The target is a putative quinol monooxygenase from Actinomycetes.

Target sequence: MESPIVVVATIVPKKAAWDEVVSILNATQADVHSNESGCELYALHTDDECLVMVEKWTGRAELDQHFAAPPFNALGGLLEGKLAAEIEIKELRPVPAGSPTQGQL

The site combines a helical surface with a neighbouring loop and strand. It is approached by a minibinder of 91 residues.

Starting design: MSLSIEELRDLLRNLVPNVRDQFRRYLGFDPEAERVFDEVERNVNRESAERLLRLVDQIENGGEKSFFMSLFRYLLRILRRVAEEFLRAAQ

The predicted pose of the binder on its target:
């Protein structure tokens, strides 16, 4: 059985561009939610210094397709000049424990 | 599920724009890299996929290290894996 894949993407906007980057990412979220059936989670978070997209995908093929899909392809241009650091990606597999709703994404 | 050879071809073609953008961002304009990206976008076949893999090898051997993988290195890993799978399927 194929295991889900979790992705944590860190995005650091320039201060002056913070609200604009959030708006761009919210639009991307809407597009991903509507168009990519392999997406089980695509949720923006913040610690007020950076933005973090926390994602869950049904499998390898679906995640690969996301990085080739129009919503992600458009981000490069939309974010041009607006970031203070490189986007960083960490890919993870769940290590489930306890209840299915509390012990894994 | 496994992707068909045609799905792998489409995936390679569609990944290239993002990888090209990241390449330009971190490594600048390189006419030889651009030709490789153009060839893959025009026609995904054994020859263009092999050239792409050689380009990826050159980039990765120049080596960046991070506790979080940068988007560029992450996309290169995807591109490599998909190209290798395509070449195996196309034999």

Target Phe67, Phe72, Ile87 and Ile89 form a hydrophobic patch, bordered by Asn73 and the acidic Asp64, Glu86, Glu88 and Glu91. The binder meets it mainly with helix 1, helix 4 and the loop before helix 4. All structures and binding effects here are computed, not measured. Each round edits the working design, the best so far, and is compared with it.

In round 1, S66D/S70R ranks about the same and is not kept. Binder Arg70, at the start of helix 4, touches target Glu86 and forms a salt bridge with Glu88 in place of serine's backbone hydrogen bond. Binder Asp66 makes no stable contact. Exposed charge pairs often gain little, because water already solvates both partners.

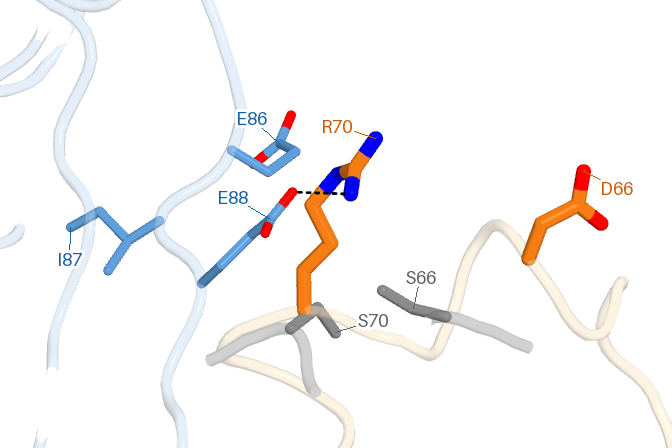
S66D/S70R, with old side chains in gray, new ones in orange, and target Glu86, Ile87 and Glu88 in blue. The close-ups each come from a single predicted structure, whose polar contacts are dashed; only those that persist from model to model count as bonds in the text.

Round 2 tries Y26F, which underperforms in silico. Tyr26 on binder helix 1 rests against target Glu86 and hydrogen-bonds to it. Phenylalanine lacks the hydroxyl for that bond, a plausible cause, although the variant cannot be placed reliably on the target.

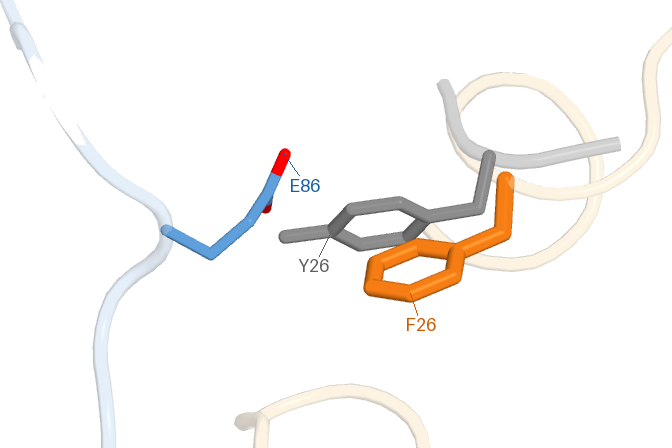
Y26F beside target Glu86.

N14G, in round 3, ranks better and enters the working design. Asn14 on binder helix 1 only grazes target Ala68 and Asn73, whereas glycine makes a backbone hydrogen bond to Asn73. Removing the side chain may let the helix approach more closely, even though binder Asn18 and Phe68 lose contacts.

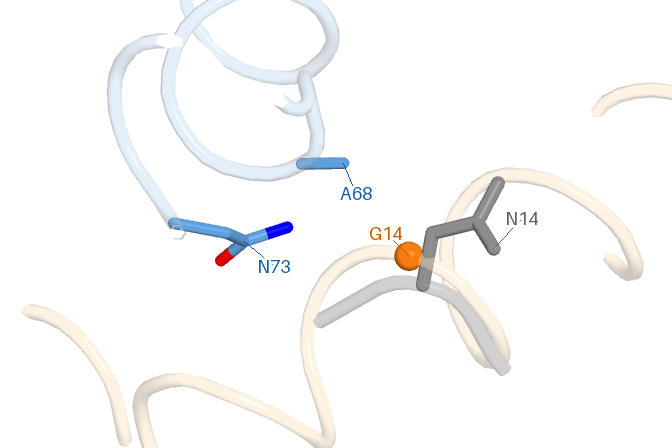
N14G near target Ala68 and Asn73.

Round 4 combines S2R/P17E/N18T and is expected to hurt. Binder Asn18 now only skims the target, while Thr18 sits against target Phe72 and hydrogen-bonds to Asn73 and the Phe67 backbone. Binder Glu17 gains a backbone bond to target Asn73 as Gly14 loses its own, and position 2 stays unengaged. These mostly favorable-looking contacts do not explain the decline.

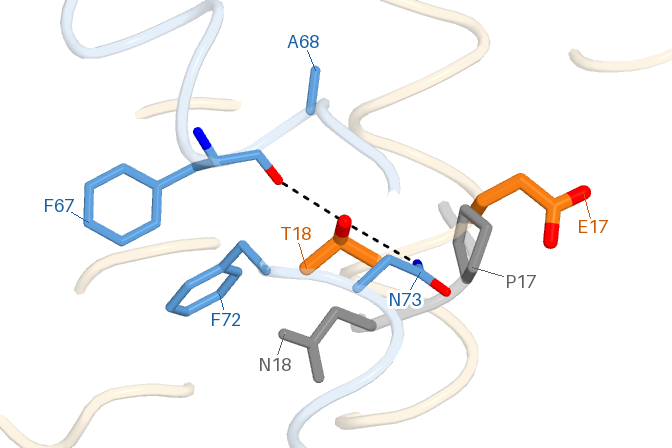
P17E and N18T with target Phe67, Ala68, Phe72 and Asn73.

In round 5, L15M/P17E/N18T ranks worse. Binder Met15 covers target Phe67 and Ala68 as leucine does, and Thr18 repeats its contacts. The bond from binder Gly14 to target Asn73 again disappears, as does the contact of binder Leu3 with target Ala61. No single edit can be blamed.

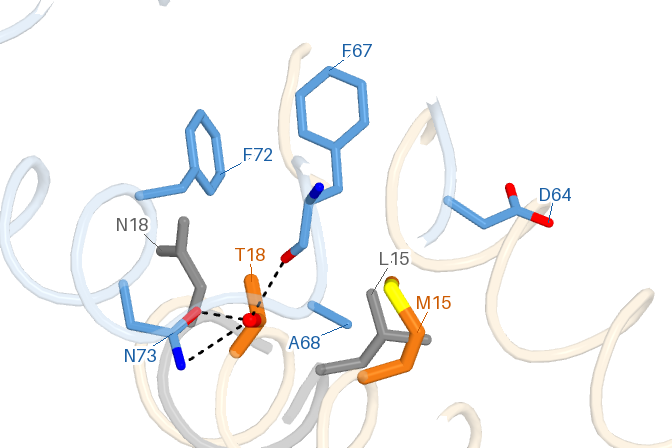
L15M and N18T with target Asp64, Phe67, Ala68, Phe72 and Asn73.

Round 6 brings N18Q/Y26A/Y74H, expected to give a weaker binder. Binder Gln18 engages as loosely as asparagine, and Ala26 no longer reaches target Glu86. On helix 4, His74 keeps tyrosine's contacts with target Phe67, Ile89 and Glu91, but nearby binder Leu71 leaves Ile89. The smaller side chains may cover the site less well, though their effects cannot be separated.

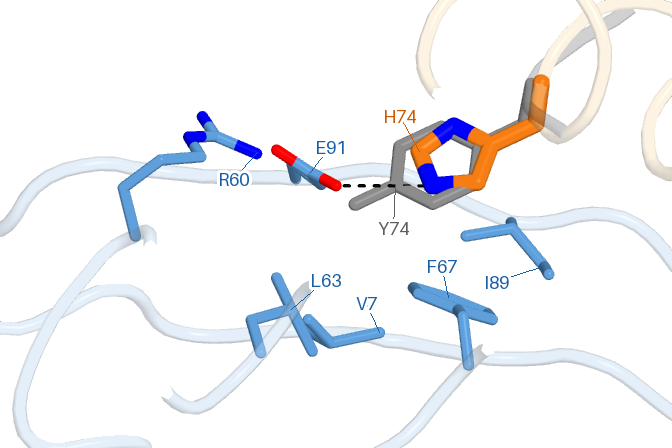
Y74H among target Val7, Arg60, Leu63, Phe67, Ile89 and Glu91.

In round 7, S2R/N18T outperforms the working design in silico, and both edits are carried forward. Binder Thr18 turns a glancing contact into packing against target Phe72 and a hydrogen bond to Asn73, and binder Leu75 also settles on Phe72. Threonine's methyl and hydroxyl suit such a boundary between nonpolar and polar surface. Binder Arg2 has no lasting contact, so N18T is the likelier contributor, but it is not tested alone. Round 4 differs only by P17E, which therefore appears costly in that setting.

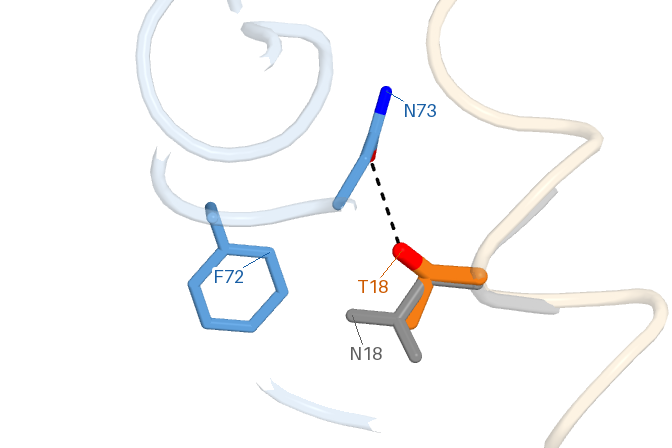
N18T beside target Phe72 and Asn73.

Round 8 tests L15M alone, and it ranks far worse. Leu15 on binder helix 1 lies against target Phe67 and Ala68, and methionine here retains only Ala68. Losing the aromatic contact may explain the drop, although round 5 shows that methionine does not always lose it.

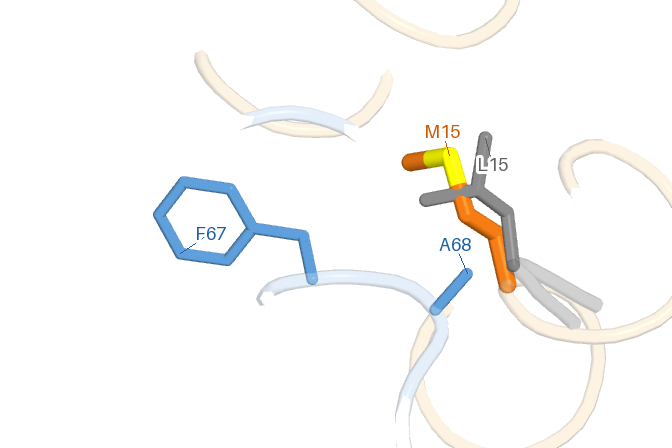
L15M facing target Phe67 and Ala68.

M1N/P17E/M69A, in round 9, is expected to help and becomes the working design. Binder Ala69 meets target Glu86, where methionine had no stable contact, and Glu17 leans on target Asn73, which proline only brushed. Binder Asn1 gives up a backbone bond to target Glu2. Elsewhere, binder Thr18 bonds to the backbone of target Phe67 and binder Arg25 to that of Gly76, while the Gly14 bond is lost. Helix 1 may be seated differently, but the gain belongs to the whole set, especially given the earlier cost of P17E.

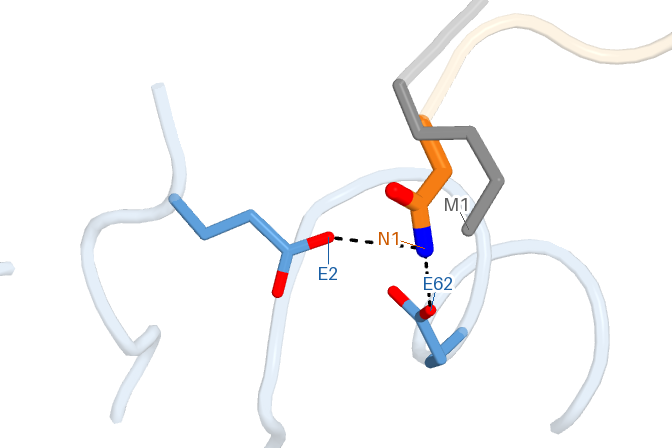
M1N near target Glu2 and Glu62.

Round 10, L15M/S66P, leaves the ranking about level and is not adopted. Binder Met15 now keeps both target Phe67 and Ala68, and loop position 66 stays off the target. The contrast with round 8 suggests that methionine's cost depends on the surrounding sequence.

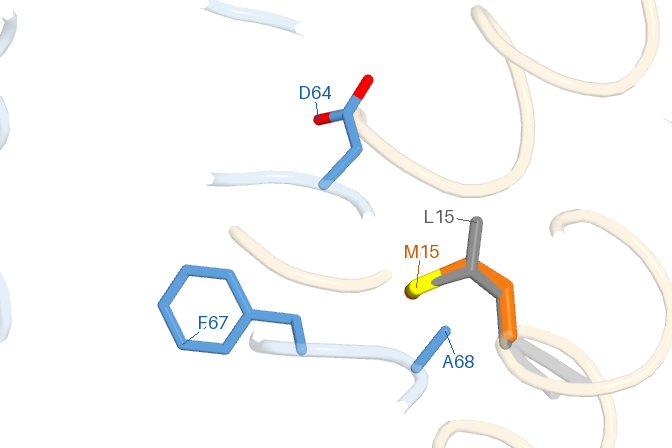
L15M with target Asp64, Phe67 and Ala68.

In round 11, F23H makes little predicted difference, and the working design stands. Neither side chain at this helix 1 position holds a contact with the target, which probably explains the tolerance.

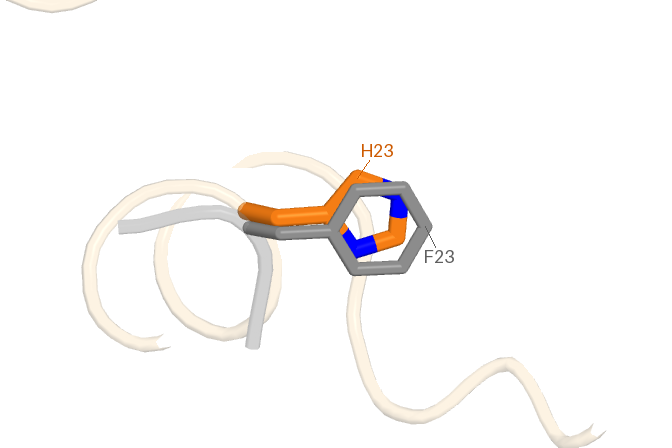
F23H, with no target residue near enough to draw.

E64R/F68N, in round 12, ranks about the same and is set aside. Binder position 64 is unengaged with either charge. Asn68 skims target Glu86 where phenylalanine had no persistent contact, while binder Ala69 slips off Glu86. These loop side chains seem to contribute little.

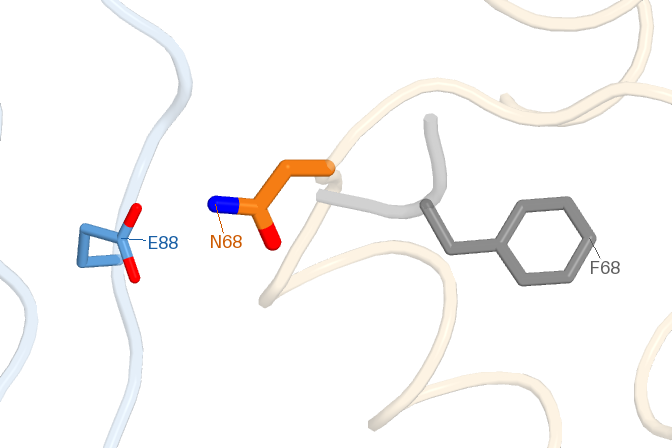
F68N near target Glu88, with the old binder laid onto the new pose.

Round 13 makes Y74K, which underperforms in silico. Binder Lys74 still touches target Phe67, Ile89 and Glu91, and turns the hydrogen bond with Glu91 into a salt bridge. However, it also brings a positive charge near target Arg60. That repulsion and the loss of a broad aromatic ring probably outweigh the new pairing.

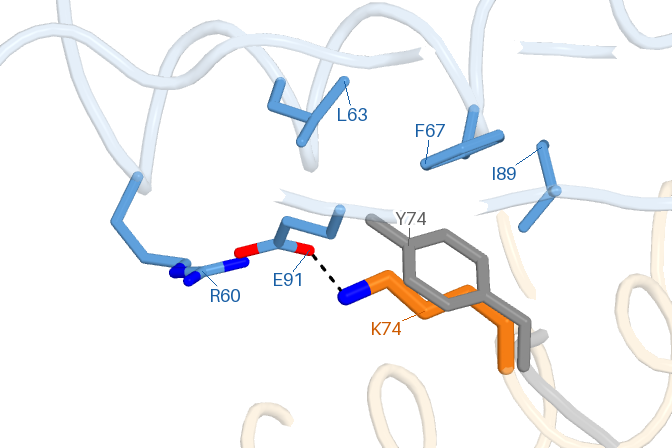
Y74K among target Arg60, Leu63, Phe67, Ile89 and Glu91.

In round 14, K65I/S66P is expected to be roughly neutral and is not retained. Neither loop position engages the target before or after. Binder Arg25 trades target Gly76 for a salt bridge with Glu86, with no evident net benefit.

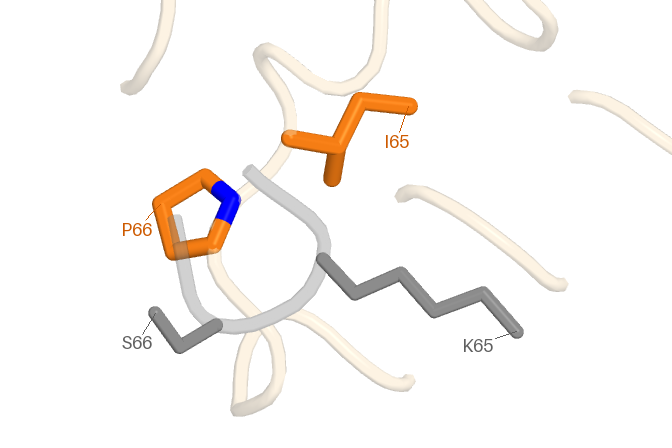
K65I/S66P, with no target residue close enough to show.

L11N, in round 15, ranks worse. Leu11 on binder helix 1 lies against target Asp64 and Gln65, whereas asparagine shifts to Gln65 and Ala68. Further along the helix, Glu17 and Arg25 lose their hold on target Asn73 and Gly76. Polar residues also offer carbon surface, and leucine may cover it better.

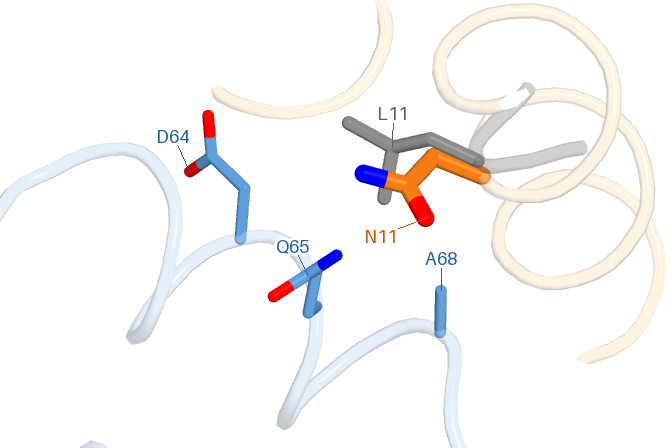
L11N beside target Asp64, Gln65 and Ala68.

Round 16 joins L3Y/R25M/L71D and is expected to give a much weaker binder. Binder Tyr3 adds a hydrogen bond to target Asp64, while Met25 loses arginine's bond to target Gly76 and salt bridge with Glu80. Binder Leu71 nestles among target Phe72, Ile87 and Ile89, but aspartate contacts only Ile87. Placing a charge on this hydrophobic patch is a likely cause, though it is not isolated.

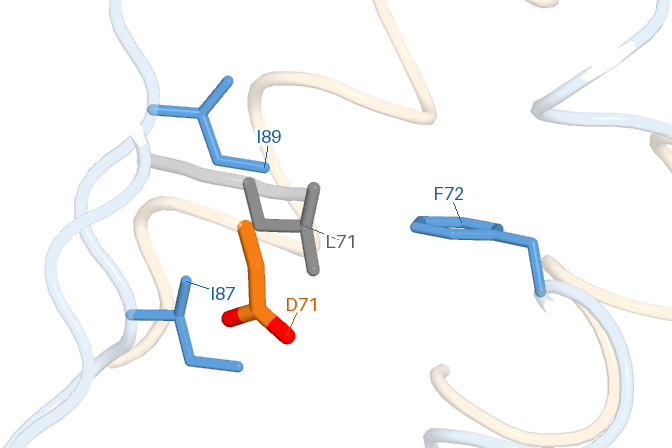
L71D against target Phe72, Ile87 and Ile89.

In round 17, L15R ranks far worse. Binder Leu15 covers target Phe67 and Ala68, and the arginine variant yields no trustworthy arrangement of the complex. A long, charged side chain presumably fits poorly on this nonpolar spot.

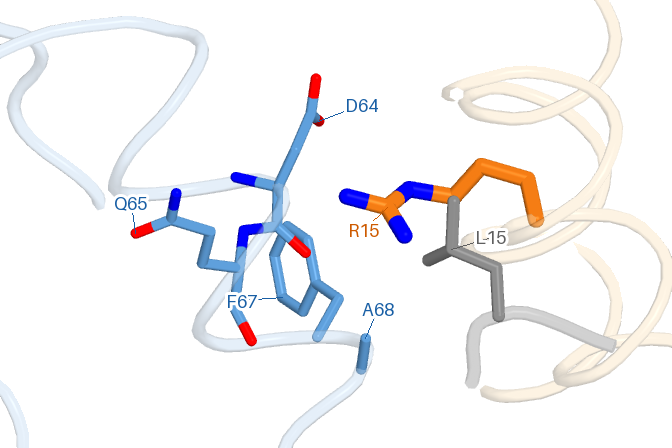
L15R with target Asp64, Gln65, Phe67 and Ala68.

The best design overall is that of round 9. It carries M1N/S2R/N14G/P17E/N18T/M69A, ranks far better than the start, and has a confidently predicted interface.

Final design: NRLSIEELRDLLRGLVETVRDQFRRYLGFDPEAERVFDEVERNVNRESAERLLRLVDQIENGGEKSFFASLFRYLLRILRRVAEEFLRAAQ

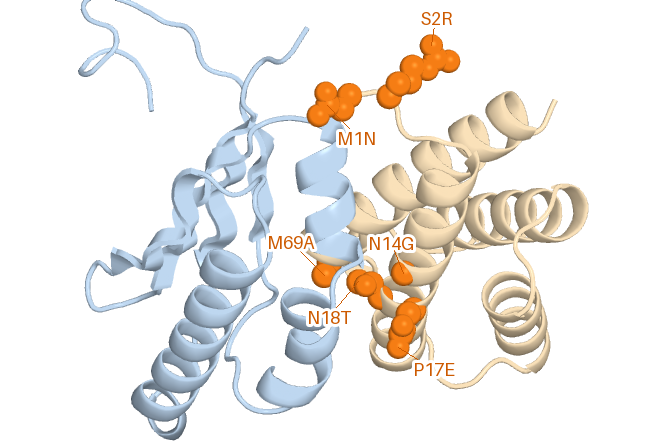
The final complex, with the target pale blue, the binder pale orange, and side chains that differ from the start as orange spheres.

The predictions favor a binder that covers target Phe67, Phe72, Ile87 and Ile89 with hydrophobic side chains, here Leu15, Leu71, Tyr74, Leu75 and Ile78, although the last two are never varied. Leucine is the dependable choice at binder position 15 and is preferred to asparagine at 11. At 74, tyrosine supplies both an uncharged ring and a hydrogen bond to target Glu91.

Around that patch, the favored binder has glycine at 14, threonine at 18 facing target Phe72 and Asn73, and tyrosine retained at 26. Its Arg25 and Arg81 pair with target Glu80 and Asp64. The edits tried at binder positions 23, 64 to 66, 68 and 70 make little predicted difference. The predictions argue against charges at 15, 74 and probably 71, and against trading hydrophobic coverage for an extra salt bridge.